Editing a minibinder against a bacterial RelE/ParE family toxin

The target is a bacterial type II toxin-antitoxin system toxin of the RelE/ParE family.

Target sequence: MTLPGTARVEAAPNFLANLEGAHAFFVLQDADTAAARLAKLKSELREMVAILSWSPGSGRPARFMGTKSAQTRLKTAAVEQLAEQAGLPSLREYVIDRHIVLYAHSDNTVVLLAIKHQRQLIYAADTLPNTD

Starting binder sequence: SELLEKIIKLFEDAYKKLSEENKKDFKEFAKSFGIKEKAEQLESLGYSIEKALALVRFVIKFYIKNILN

Predicted structure:
């Protein structure tokens, strides 16, 4: 389905790292099917990008806020810093198959920030000061 | 326009089926979608009414899937 999208959709470095991590996980589970699983995930991500380029607000509001454990709060801070670095007014999640994509957007721009498996509690992020 | 009226109907029909919990989020989605702007865009690009409605229906269904997951 070809959508008349006009918003620019970009992938942040953290999103690309998360996607490579998903590929590595597929390989560990079953090397023979990993390429097919990654291709399917990428196909669904392309469909998501087309939708978000047309309607950036098509995801749900981000839900990771409100965790209570100290360890979880530290990891959430890294994801919040990703969102702050994007400098965009809205933060949403887009659910695709077994994964969830975190993204920030305006009316004209979408930045993909992270992707995780639905069973993961917390997005993986390396946005805290790298050296400290 | 005829397309605008029909897109509004698609959103209204979807809204009525939602639980009260989800209705507020759906109204925000509809506002963010920009129904009037999208209808004008689709008309200017020459989409048939049937094709235009199929595109909008697809996006609505996917948003509902997201909030119900």

All structures and binding effects described here, however plausible, are computed predictions and have not been measured.

The first mutant combines F29R and Q41N. In the parent, Phe29 rests against target Ser58, while Gln41 packs on target Pro4 and hydrogen-bonds to its backbone and to target Trp54. What the pair produces is much weaker predicted binding, with no reliable placement on the target. Losing the aromatic ring or shortening the amide's reach could each be responsible.

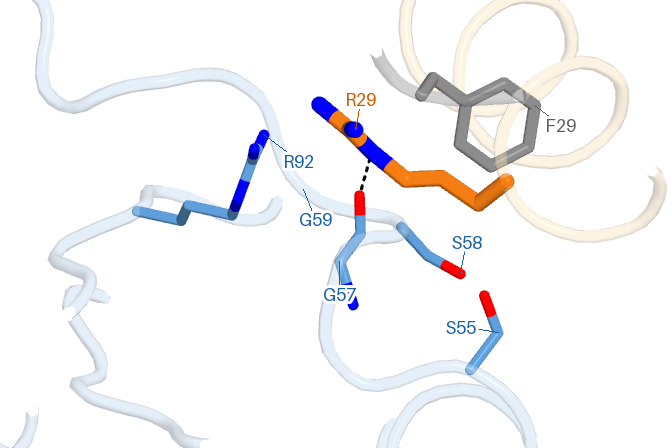
F29R near target Ser55, Gly57, Ser58, Gly59 and Arg92, with the old side chain gray, the new one orange and target residues blue. Each close-up shows one of several predicted models, with close polar atoms joined by dashes; the description keeps to bonds found in a majority of the models.

Next is K38Q. Binder Lys38 lies against target Trp54 and hydrogen-bonds to its backbone. The predicted consequence is that binding worsens sharply, and the mutant finds no dependable position. Glutamine can donate hydrogen bonds, but it may lack the length or charge needed here.

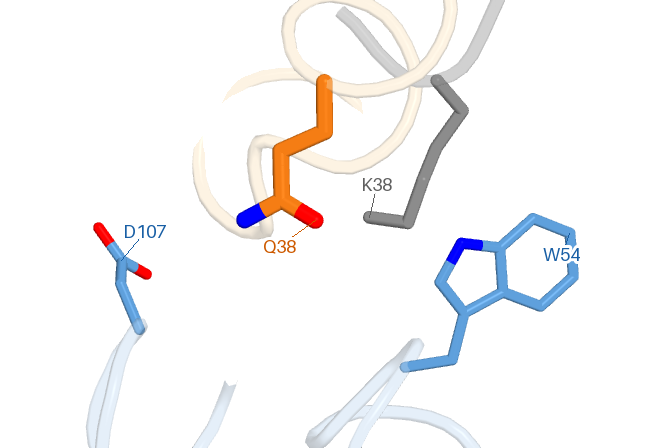
K38Q, overlaid on the parent's pose, with target Trp54 and Asp107.

N66L replaces a binder asparagine that packs on target Val95 and hydrogen-bonds to the backbone of target Ser58 and Val95. Should it be adopted, the target is expected to be held far more weakly. No convincing complex emerges. Leucine is similar in size but cannot hydrogen-bond through its side chain, which probably leaves target backbone groups without a partner.

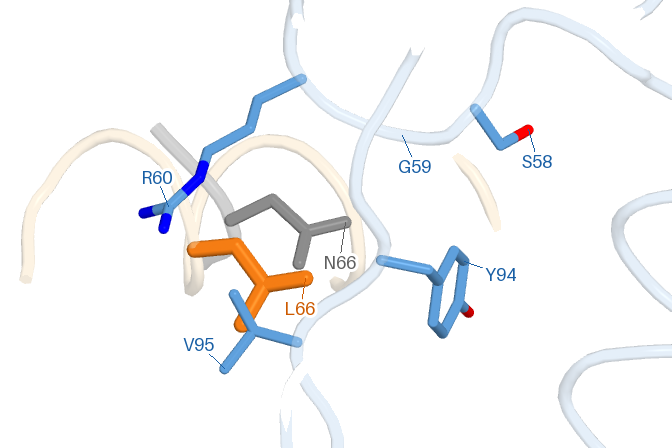
N66L, overlaid on the parent's pose, with target Ser58, Gly59, Arg60, Tyr94 and Val95.

Y63W enlarges a binder ring that sits on target Ser58 and Gly59. Here predicted binding holds about level, and the parent is retained. The tryptophan makes no lasting contact. Binder Gln41 and Asn66 lose their hydrogen bonds to the backbone of target Pro4 and Ser58, respectively, while binder Ser32 gains one to target Arg92 and packing increases elsewhere. Either these shifts offset one another or Tyr63 contributes little.

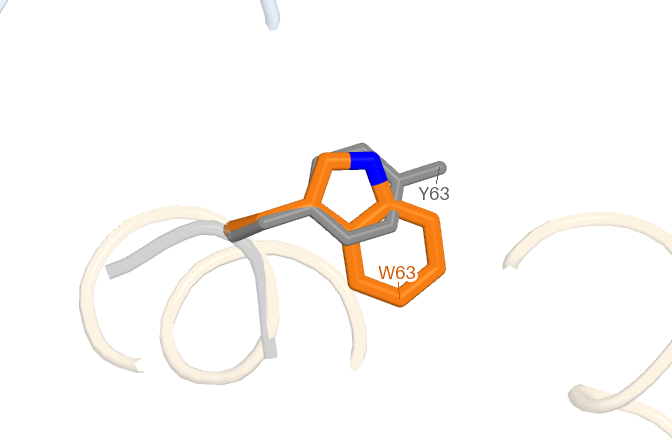
Y63W, with the parent overlaid on the new pose and no target residue close enough to draw.

N66I returns to the binder asparagine that bonds to the backbone of target Ser58 and Val95. What it yields is far weaker modelled binding, without a trustworthy pose. Two differently shaped hydrocarbon side chains now give the same result, suggesting that the amide is what matters.

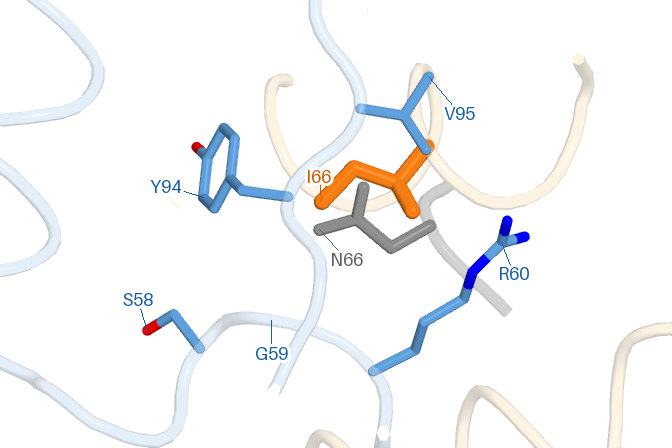
N66I with target Ser58, Gly59, Arg60, Tyr94 and Val95.

F33N removes a binder ring that packs on target Trp54 and Ser55. The computed consequence is a steep fall in binding, and the mutant cannot be placed with confidence. A small polar amide is probably a poor substitute for a broad nonpolar surface beside tryptophan.

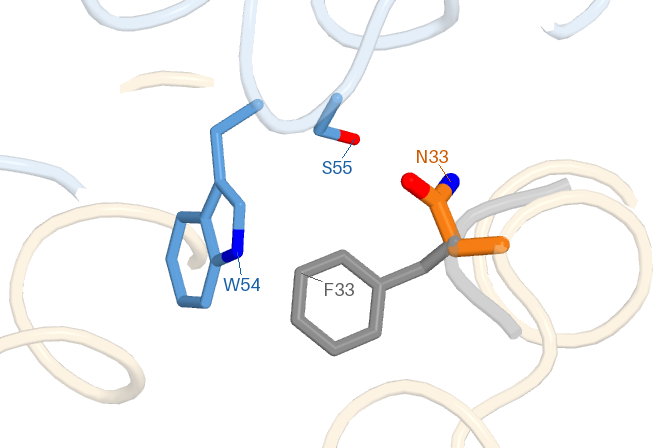
F33N, overlaid on the parent's pose, with target Trp54 and Ser55.

V59Y alters another binder residue that packs on target Trp54. With this edit, the target is predicted to be held much more weakly, and no binding arrangement is well supported. A tyrosine ring likely crowds a space that suits the compact valine.

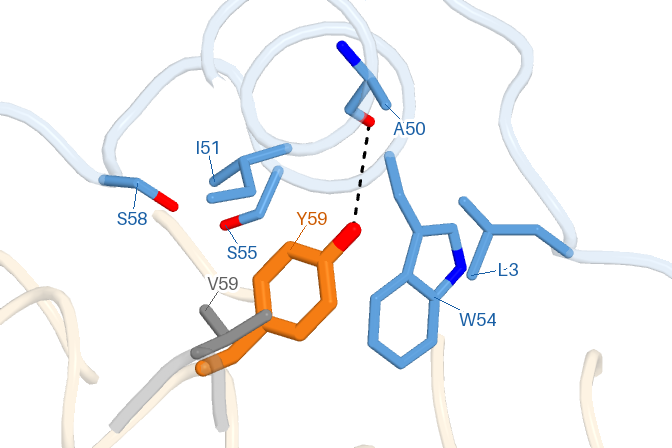
V59Y with target Leu3, Ala50, Ile51, Trp54, Ser55 and Ser58.

Y47V and Y63R come together. Binder Tyr47, in a loop, only grazes target Thr2 and Pro4, while Tyr63 rests on target Ser58 and Gly59. Predicted binding deteriorates relative to the parent. Val47 has no persistent contact. Arg63 packs on target Ser58 and bonds to its backbone, while binder Asn66 loses its own bond there. Arginine may compete for that backbone or sit uneasily near target Arg60 and Arg92, but the two edits' effects cannot be separated.

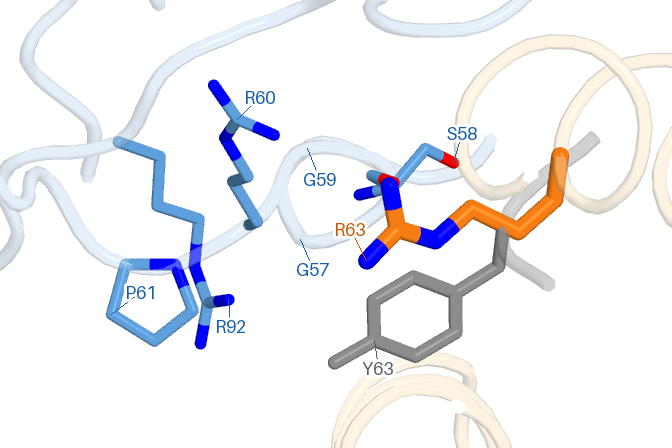
Y63R with target Gly57, Ser58, Gly59, Arg60, Pro61 and Arg92.

L55M changes a binder leucine nestled against target Met1, Leu3 and Trp54. What it produces is tighter predicted binding, and this mutant becomes the parent. Methionine touches the same residues. Binder Ser32 gains packing on target Gly57, and binder Phe62 on target Glu47 and Ile96, although binder Tyr63 leaves target Gly59 and binder Asn66 loses its bond to target Ser58. The flexible, unbranched side chain may let the helix settle better while keeping the patch nonpolar.

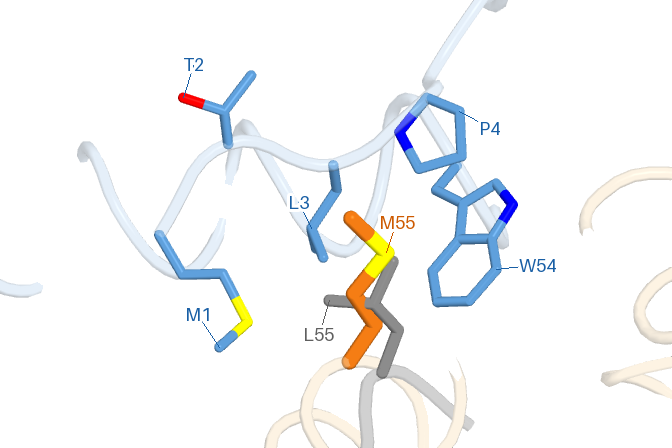
L55M with target Met1, Thr2, Leu3, Pro4 and Trp54.

F33L revisits the binder ring on target Trp54 and Ser55. The modelled consequence is that binding worsens. Leucine merely brushes target Ser55, and binder Ser32 comes away from target Gly57. Taken with F33N, this suggests that nonpolar character helps but that reaching the tryptophan takes a larger side chain.

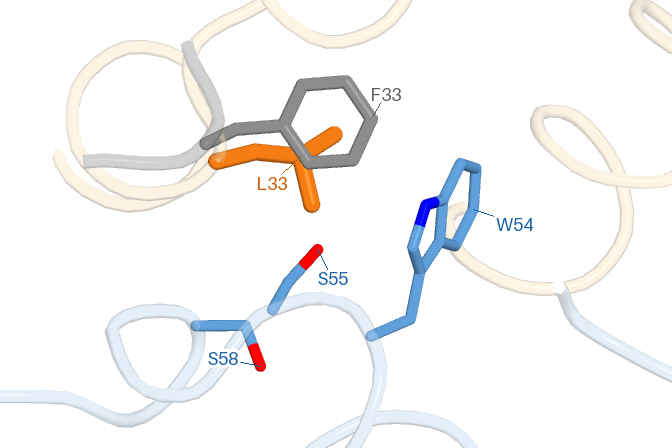
F33L with target Trp54, Ser55 and Ser58.

V56E replaces a binder valine in only glancing contact with target Trp54. Should it be adopted, the expected hold on the target is far weaker, with no credible complex. So light a contact does not explain the loss, though a charge here might be partly buried or disturb the binder's own packing.

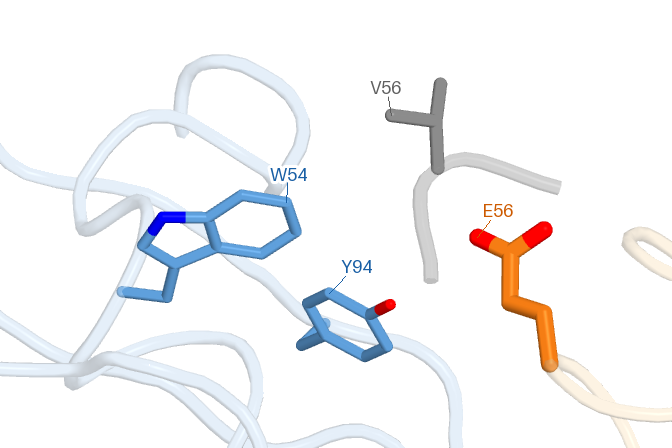
V56E, overlaid on the parent's pose, with target Trp54 and Tyr94.

V59N edits the binder valine that now packs on target Ile51 as well as Trp54. Computed binding falls below the parent's. Asparagine stays against target Trp54 and hydrogen-bonds to target Ser55 and Ser58, but leaves Ile51. Among other shifts, binder Asn66 regains its bond to target Ser58, and binder Lys65 loses a salt bridge to target Glu44. The new bonds apparently do not repay the cost of burying an amide; with V59Y, this points to a small nonpolar site.

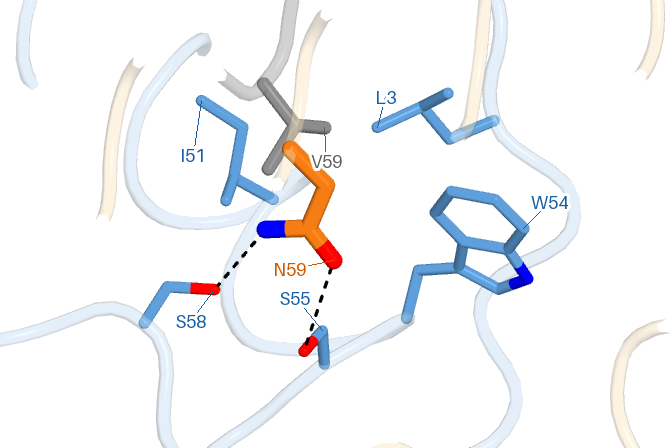
V59N with target Leu3, Ile51, Trp54, Ser55 and Ser58.

K38Y puts a ring in place of the binder lysine lying along target Trp54. What results is much weaker predicted binding and no settled pose. Since neither tyrosine nor glutamine substitutes, the site seems to call for a long, flexible, positively charged side chain.

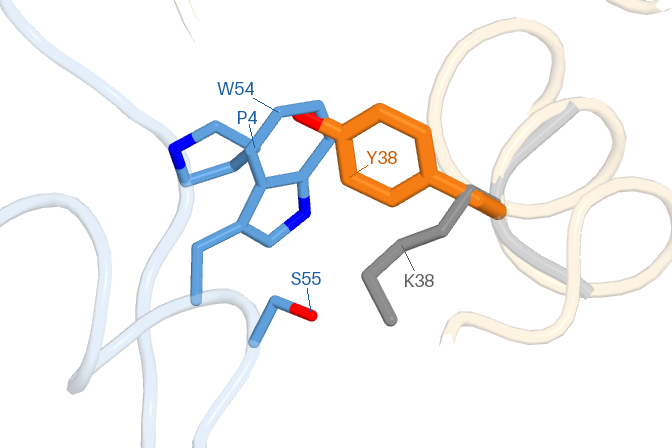
K38Y, overlaid on the parent's pose, with target Pro4, Trp54 and Ser55.

M55E changes the binder methionine that packs on target Met1, Leu3 and Trp54. In the prediction, binding worsens greatly. Glutamate keeps target Leu3 and Trp54 but loses Met1. Binder Tyr47 gains a hydrogen bond to the backbone of target Thr2, while binder Phe62 and Lys65 part from target Ile96 and Glu44, respectively. A carboxylate is probably costly to strip of water in a patch that accommodates leucine and methionine.

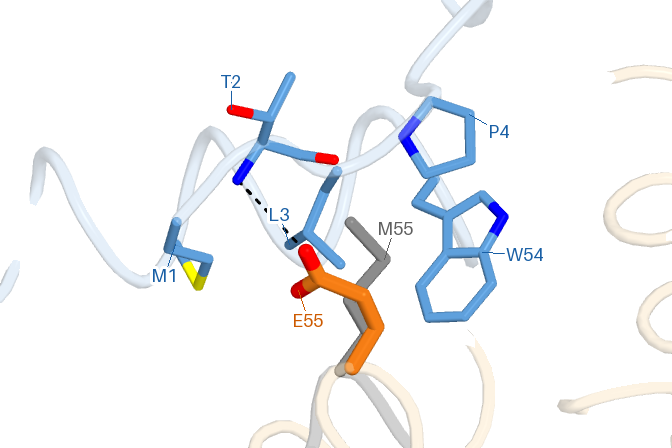
M55E with target Met1, Thr2, Leu3, Pro4 and Trp54.

Y47N is paired with A54I. Binder Tyr47 just skims target Pro4, and binder Ala54 is similarly marginal against target Met1. Should both be adopted, the target is predicted to be held far more weakly, and the docking becomes uncertain. These faint contacts do not account for the drop. Both mutants that replace Tyr47 fare worse, hinting at a structural role, but each carries another edit.

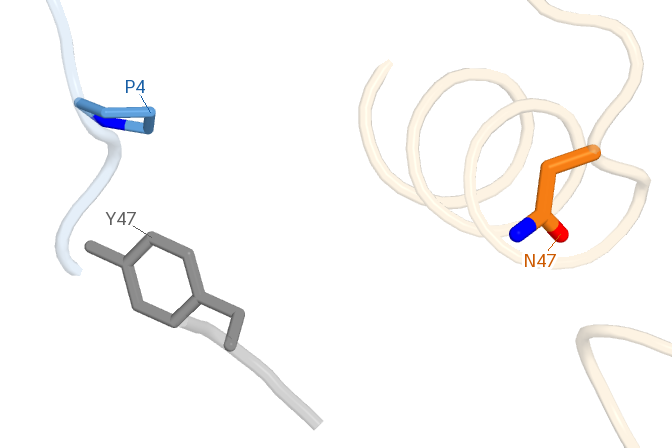
Y47N, overlaid on the parent's pose, with target Pro4.

E50K is paired with A54E. Binder Glu50 has no stable contact with the target, and binder Ala54 hardly reaches target Met1. Predicted binding improves greatly over the parent, and both edits are kept. Lys50 remains off the interface, while binder Glu54 packs on target Met1. Binder Asp25 gains packing on target Pro61 and a salt bridge to target Arg92, and binder Phe29 reaches target Gly57, though some packing is lost elsewhere. The new opposite charges, about a helical turn apart, may steady the helix, and glutamate's length may help it reach Met1, but neither edit can be credited alone.

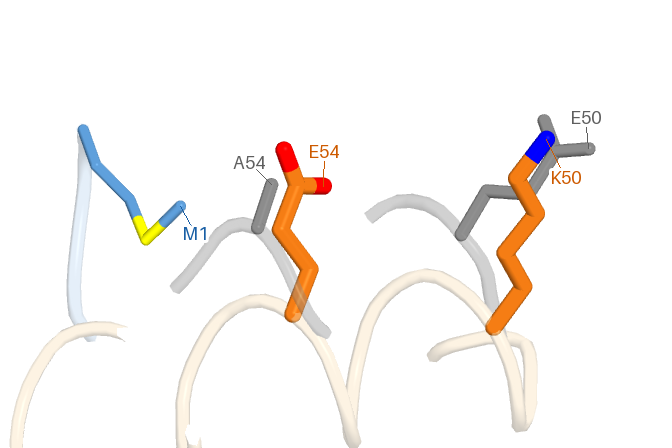
A54E and E50K with target Met1.

The best design overall carries E50K, A54E and L55M. It is predicted to bind far better than the starting binder, with a confidently modelled interface.

Final binder sequence: SELLEKIIKLFEDAYKKLSEENKKDFKEFAKSFGIKEKAEQLESLGYSIKKALEMVRFVIKFYIKNILN

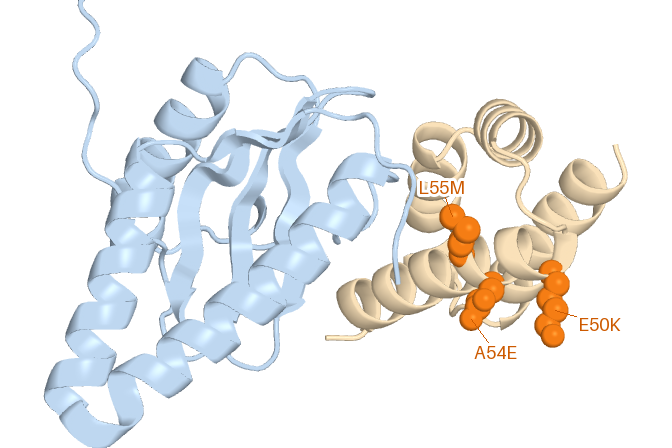
The final complex, with the target pale blue, the binder pale orange and side chains that differ from the start shown as orange spheres.

The predictions favor a binder that encloses target Trp54 with an aromatic ring at position 33, lysine at 38, a small nonpolar residue at 59 and a flexible nonpolar one at 55, where methionine also covers target Met1, Leu3 and Pro4. They favor an amide at binder position 66 to meet the target backbone at Val95 and Ser58, and the combination of binder Lys50 and Glu54. Binder Asp25, Phe29, Gln41, Leu42, Leu45, Phe58, Phe62, Ile67 and Asn69 also contribute contacts, though none is tested alone, and position 63 tolerates tryptophan as well as tyrosine. The predictions argue against glutamate at binder positions 55 and 56, bulk or polarity at 59, smaller side chains at 33, glutamine or tyrosine at 38, and hydrocarbon side chains at 66.